The surface this minibinder covers is made mostly of loops, with a short stretch of helix at one side, and mixes hydrophobic side chains with charged ones. It belongs to an archaeal DUF1922 domain-containing protein.

Target: MPRRTRVSRLSMYGVVVCPRCKRAKGVNLKQKTTTCQCGFDIHIVPARIRGRAESARELAPLVGKVSAELAGGTEEYRRAQAPVRRRRSRDAHVRVIAVAGKGRDRASRVRSAAIELTRELEVFSLSDWERVLAGLGVPNPAEALATLVEENTVFEPKAGFFRAVALNP

Starting binder: SRSLRVRAFRRVDGRLLQPEFRLYARGMSPRQALARALEMARAIPPEFYRDSFRPGDDVVAALRSPDGITLELEEEQ

Computed backbone of the complex, before any changes:
């Protein structure tokens, strides 16, 4: 299993993530510590190594890859769950329900809810959607969302997060 | 209904970012699908541009916009 063996025992370099500022940094794995640009002293332990490279030339692309992975999803999800964001979301839901509830029929209220959630939050989760549709008395929120997605009225720029395609119909 | 996977490429702060999303292209020509995909790609918040770094697979249409977005459309299986 040559490709599954990993050449880690020959690797001289690795990528660590600063636990304070969350930036990825390339290091020589013979070092016991490294200092982040933010001033934090990072202890180089196996649990903090996110990738390994045999040469310094290979290290720079690997730092870029790990940095992109850190930026690409997990931090955004964690920020969306922060207590401040939850309170902002609740306030936004009340305003969306009030505005979208003025729609003449169910289809108009559902489309308005998607647009107004996008205006308030930029992107919305399935939980945001479910709470707003419950406040509007609209059943089957997952099915209603799927219909808007299939019409290209709403799309999913990232797994679990949705937005209206256009804000000014 | 016809479903396509859109790969969008954009360079942000010196990084090449590749958000992906689904487009339902029922009744659309390739030109219409690319135009709609471009509108959708332009609407993605900047913080979501850091998603994936994969090459394209069985690309059926492509576009490069004047503002530096590259799009590739792939058939979904």
């Amino acid at each position: 299993m040559p490709r599954r063996t990993r050449v880690s025992r020959l690797s001289m370099y690795g990528v660590v993530v600063c636990p304070r500022c969350k930036r990825a940094k390339g290091v020589n794995l013979k070092q016991k510590t490294t200092t982040c640009q933010c001033g934090f002293d990072i202890h180089i332990v196996p649990a903090r190594i996110r990738g390994r490279a045999e040469s310094a030339r290979e290290l720079a692309p690997l730092v870029g890859k790990v940095s992109a992975e850190l930026a690409g999803g997990t931090e955004e999800y964690r920020r969306a769950q922060a207590p401040v964001r939850r309170r902002r979301s609740r306030d936004a839901h009340v305003r969306v329900i009030a505005v979208a509830g003025k729609g003449r029929d169910r289809a108009s209220r559902v489309r308005s809810a998607a647009i107004e959630l996008t205006r308030e939050l930029e992107v919305f989760s399935l939980s945001d959607w479910e709470r707003v549709l419950a406040g509007l008395g609209v059943p089957n929120p997952a099915e209603a969302l799927a219909t808007l997605v299939e019409e290209n009225t709403v799309f999913e720029p990232k797994a679990g997060f949705f937005r209206a395609v256009a804000l000014n119909p | 209904s016809r479903s396509l996977r859109v790969r969008a490429f954009r360079r942000v702060d010196g990084r090449l970012l590749q958000p992906e999303f689904r487009l339902y292209a029922r009744g659309m020509s390739p030109r219409q699908a690319l135009a709609r995909a471009l509108e959708m790609a332009r609407a993605i918040p900047p913080e979501f541009y850091r998603d994936s770094f994969r090459p394209g697979d069985d690309v059926v249409a492509a576009l490069r916009s004047p503002d530096g977005i590259t799009l590739e459309l792939e058939e979904e299986q």

Every structure and effect here comes from comparing computed models, not from measurement. Each step alters the working design, the best so far, and substitutions are always in the binder.

D51 sits in a binder loop, with no steady hold on the target. What is the predicted effect of D51->L on binding? Collapse. The variant cannot be placed with confidence. Contacts don't explain this, though the aspartate may help shape its loop.

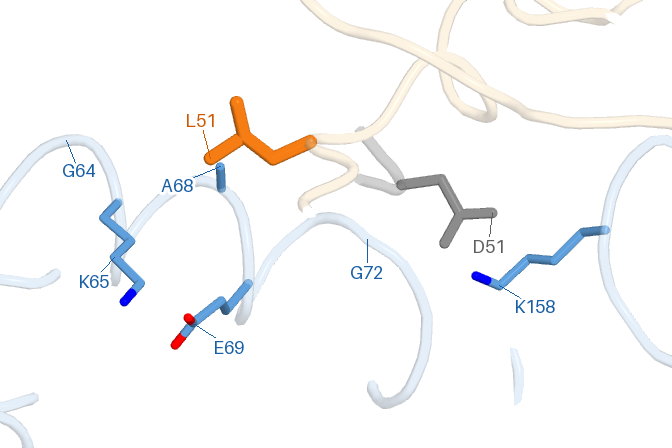
D51->L overlaid on the earlier pose near target K65, A68 and K158, with the old side chain gray, the new one orange and target residues blue. These views use one predicted model apiece and draw its polar contacts as dashes; the text goes by what most predictions agree on, which may be fewer bonds.

Is Y24->K + E39->Q + A43->I a good idea? In the binder's second strand, Y24 lies against target V149 and E150 and makes a backbone hydrogen bond to N152. In its first helix, E39 meets target V165, while A43 touches F155 and R163 and hydrogen-bonds to R163 through the backbone. A bad idea: predicted binding drops sharply. Those contacts survive, K24 adds a salt bridge to E150 and I43 reaches V165, but the binder docks differently. Extra contacts need not mean a better fit.

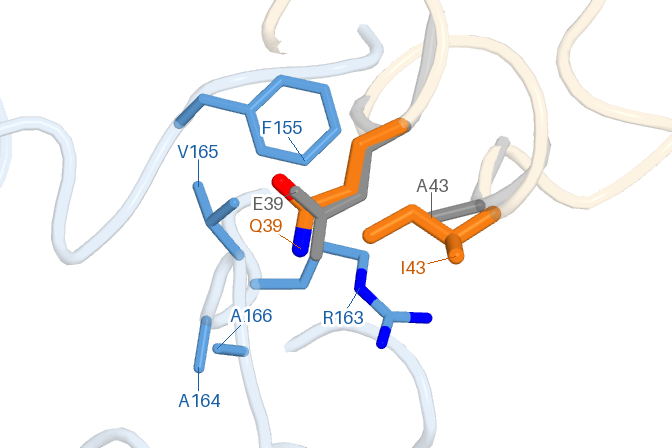
A43->I + E39->Q beside target F155, R163 and V165, with the old binder overlaid on the new pose.

Binder M40, in the same helix, rests on target F155 and V165. Which way does predicted affinity move with M40->L + A43->E? Steeply downward, with no reliable docking. Putting a charge against this hydrophobic patch may be costly, though the leucine could share the blame.

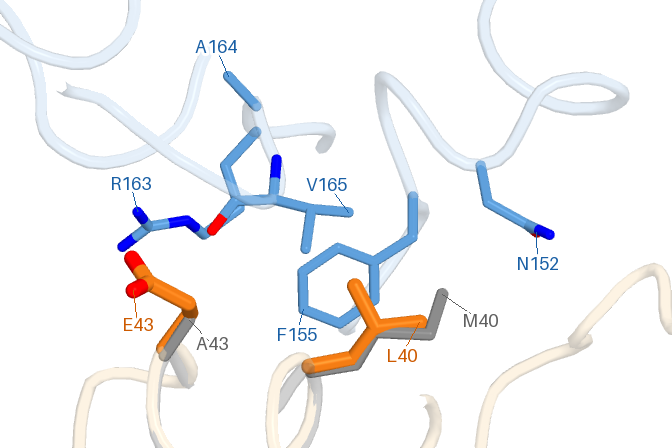
M40->L + A43->E overlaid on the earlier pose near target F155, R163 and V165.

The binder's strand residue E20 grazes target E156 and P157, and its loop residue I44 presses on F155 and P157. Does E20->I + I44->V strengthen the hold? No, the modelled hold is far weaker and the placement uncertain. Valine, one carbon shorter, may fail to span the two rings.

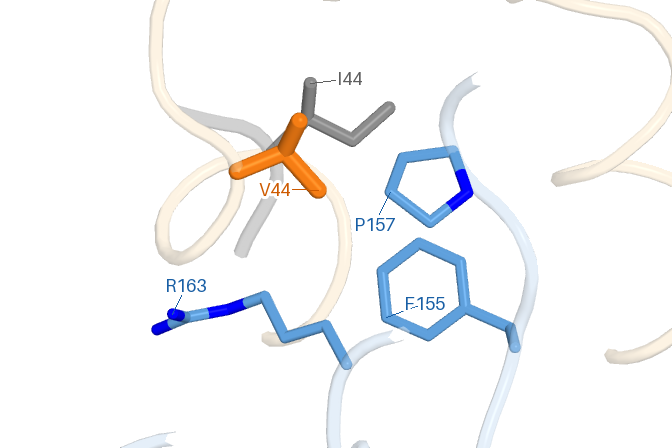
I44->V with target F155, P157 and R163.

Further along that loop, E47 lies near the like charge of target E122, and R50 brushes target A71. Can you tell how binding shifts, if at all, with M40->Y + E47->H + R50->L? It is predicted to fall a long way, with no convincing pose. Tyrosine may be too bulky for methionine's place on F155 and V165, but the three effects cannot be separated.

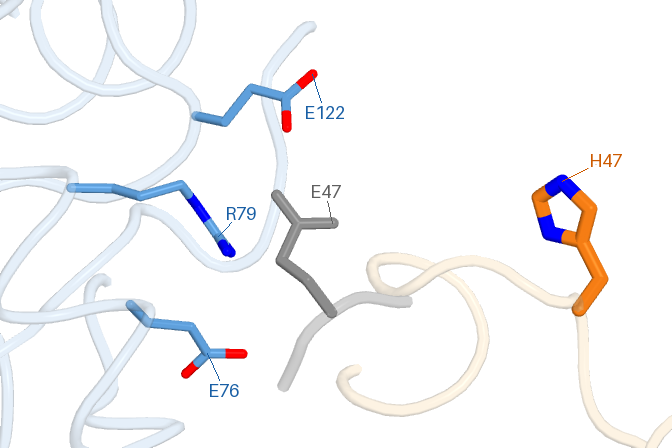
E47->H overlaid on the earlier pose near target E76, R79 and E122.

Binder F21, on the second strand, shares target F155 with A43. What verdict describes the predicted change from F21->W + A43->H? None. The pose shifts, W21 still meets F155, and H43 keeps both links to R163 but leaves F155. Larger rings seem tolerated here, though not enough is gained to keep them.

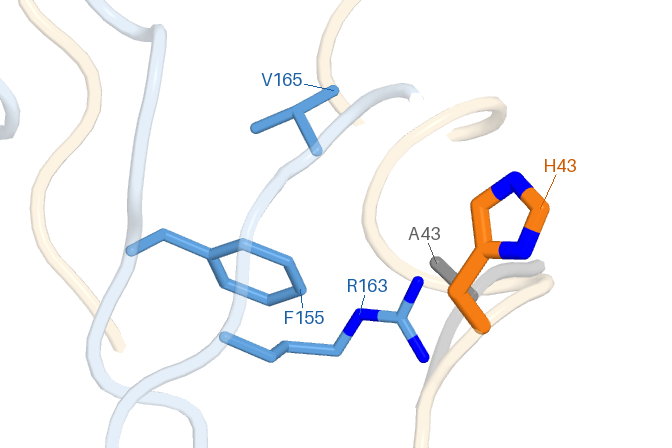
A43->H with target F155, R163 and V165.

How about Y24->L + M40->F, replacing the tyrosine on target V149 and E150 and the methionine on F155 and V165? Predicted binding plunges, and no dependable pose emerges. Both substitutions are hydrophobic, so shape may be the trouble, perhaps a rigid ring where flexible methionine fitted.

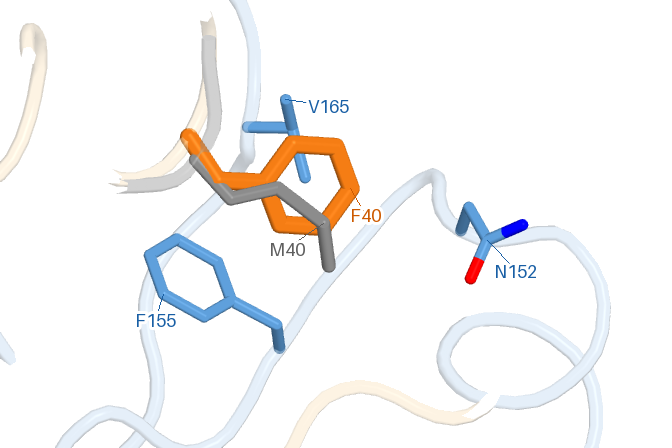
M40->F overlaid on the earlier pose near target N152, F155 and V165.

Where does affinity go with M40->L + E47->R, which alters that methionine and reverses the charge facing target E122? Downward, in the prediction. R47 forms a salt bridge with E122, and L40 keeps F155 and V165. Yet the pose shifts, so that binder A43 no longer packs against R163 and binder F48 loses target F161. The lost packing may outweigh the new charge pair.

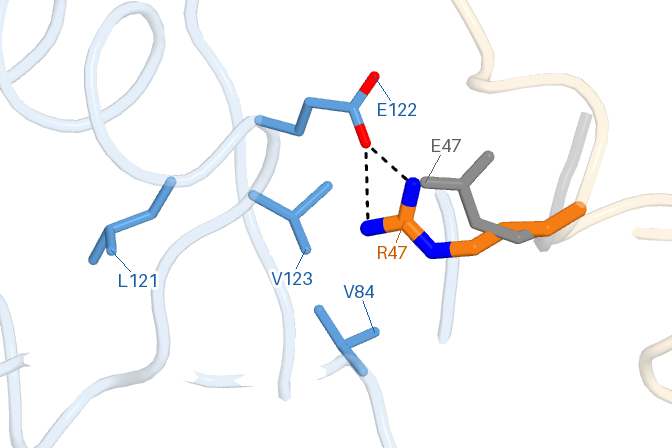
E47->R near target E122 and V123, with the old binder overlaid on the new pose.

Binder A43 and I44 both touch target F155, with R163 on one side and P157 on the other. Does A43->M + I44->M tighten the grip? No, it is expected to loosen greatly, and the docking is unresolved. Two long, flexible neighbors may define this surface poorly.

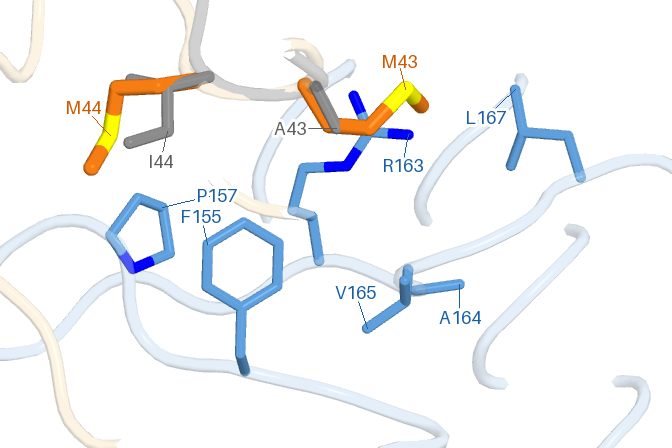
A43->M + I44->M overlaid on the earlier pose near target F155, P157 and R163.

Could you say how binding responds to A43->L + E47->A, changing the alanine on target F155 and R163 and the glutamate near E122? The computed binding shifts upward, and this becomes the working design. In an adjusted pose, L43 covers F155, R163 and V165 without the backbone hydrogen bond, while binder E39 slips off V165. A47 makes no steady contact. Fuller hydrophobic packing and relief of charge repulsion could both contribute.

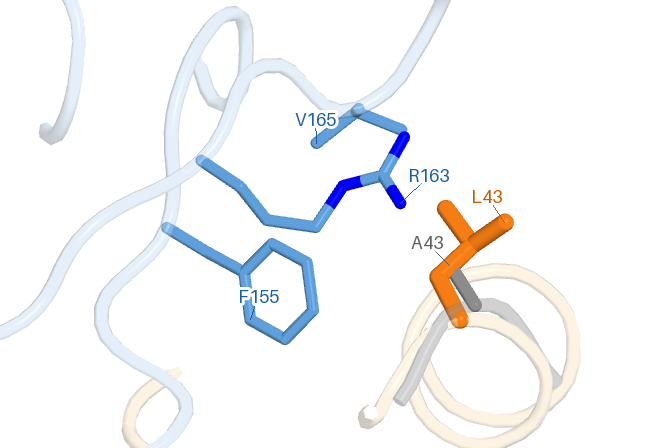
A43->L against target F155, R163 and V165, with the old binder overlaid on the new pose.

The binder's loop residues S52 and F53 have no lasting target contact. What is predicted for binding after S52->P + F53->Y? Collapse. No trustworthy pose is found. Proline restricts the backbone and might distort the loop carrying I44 and F48.

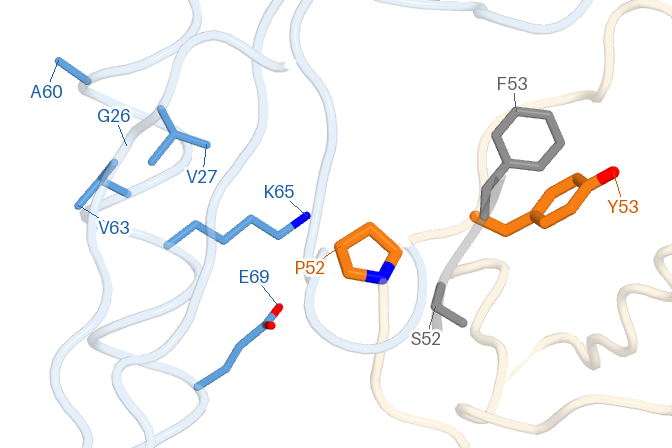
S52->P + F53->Y near target V63, K65 and E69.

Good idea or bad: Y24->P + S52->P + F53->Y, which also removes the ring lying on target V149 and E150? Bad, as modelled binding is again far below the working design's and the placement unsure. The loop pair did this alone, so we learn little about P24.

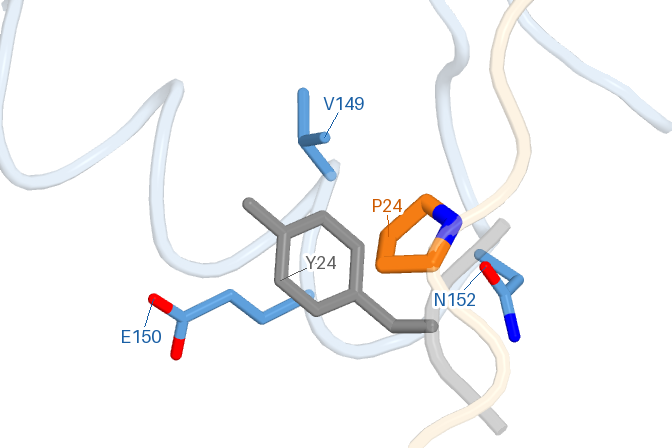
Y24->P overlaid on the earlier pose near target V149, E150 and N152.

Binder P19, in the second strand, has no steady target contact. Which direction does affinity take with P19->A + Y24->P + F53->Y? Upward, by prediction, and all three join the working design. A19 and Y53 make no steady contacts. P24 touches E150 and keeps the backbone hydrogen bond to N152, presumably through its carbonyl, since proline has no amide hydrogen. As the pose shifts, binder R22 gains a salt bridge to E150. The contrast with the previous step suggests that P52 was harmful, that A19 helps, or both.

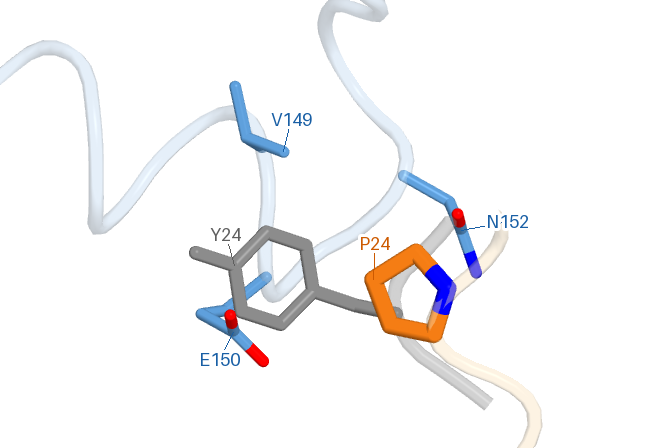
Y24->P with target V149, E150 and N152.

Binder P30, in the first helix, sits away from the target. Does P30->L strengthen binding? Yes, in the model it does, and the working design takes it on. The pose shifts, but L30 makes no steady contact, so any explanation is indirect: leucine may change how the helix settles within the binder.

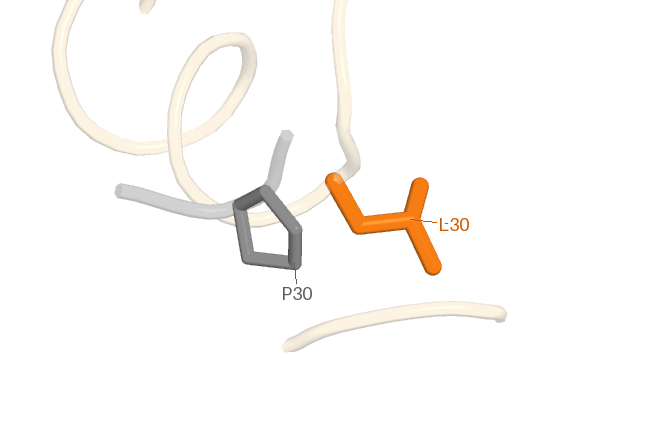
P30->L, with no target residue close enough to be drawn.

Binder E20 skims target E156 and P157, E39 now only grazes V165, and I44 still spans F155 and P157. Can you tell what E20->R + E39->R + I44->T does to binding? Predicted binding shifts far downward. In the shifted pose, R20 just brushes P157 and R39 packs against V165, but T44 loses F155 and binder M40 loses V165. Smaller, polar threonine and the added charges may both disturb the hydrophobic center.

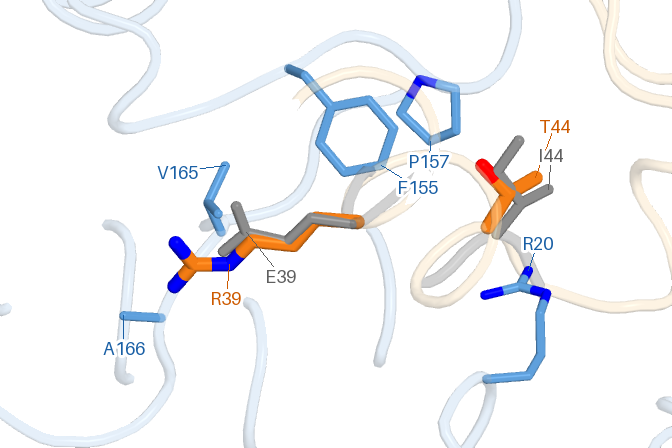
I44->T + E39->R near target F155, P157 and V165, with the old binder overlaid on the new pose.

The best design therefore carries P19->A + Y24->P + P30->L + A43->L + E47->A + F53->Y. It is predicted to bind far better than the start, with a confidently modelled interface.

Final binder: SRSLRVRAFRRVDGRLLQAEFRLPARGMSLRQALARALEMARLIPPAFYRDSYRPGDDVVAALRSPDGITLELEEEQ

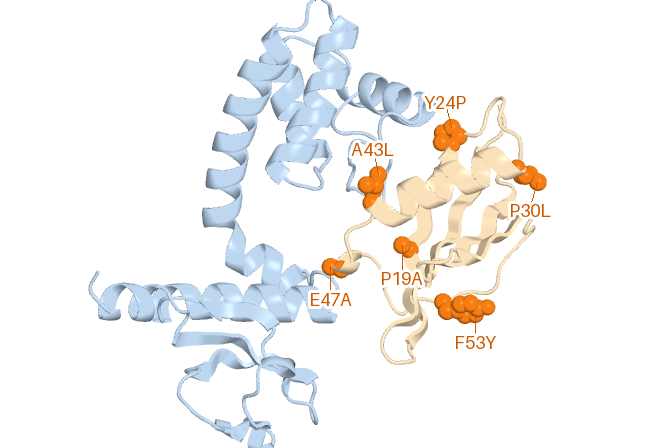
The final complex, with the target pale blue, the binder pale orange and side chains that differ from the start as orange spheres.

For this target, the predictions favor hydrophobic side chains gathered around its F155: an aromatic ring at binder position 21, methionine at 40 and leucine at 43, both also reaching V165, and isoleucine at 44 bridging to P157. In the binder's loop, P45 covers target E122 and V123, and F48 lies against V123, P157, K158 and F161. Along the strand, R22 pairs with target E150, while P24 rests on V149 and E150 and holds N152 through its backbone. Away from the interface, leucine is favored over proline at 30.

The predictions lean toward a small neutral residue at binder position 47, and against leucine at 51, proline at 52, replacing M40 or I44, or gaining a salt bridge at the expense of packing. Most of these preferences come from combined substitutions, so they remain tentative for any single position.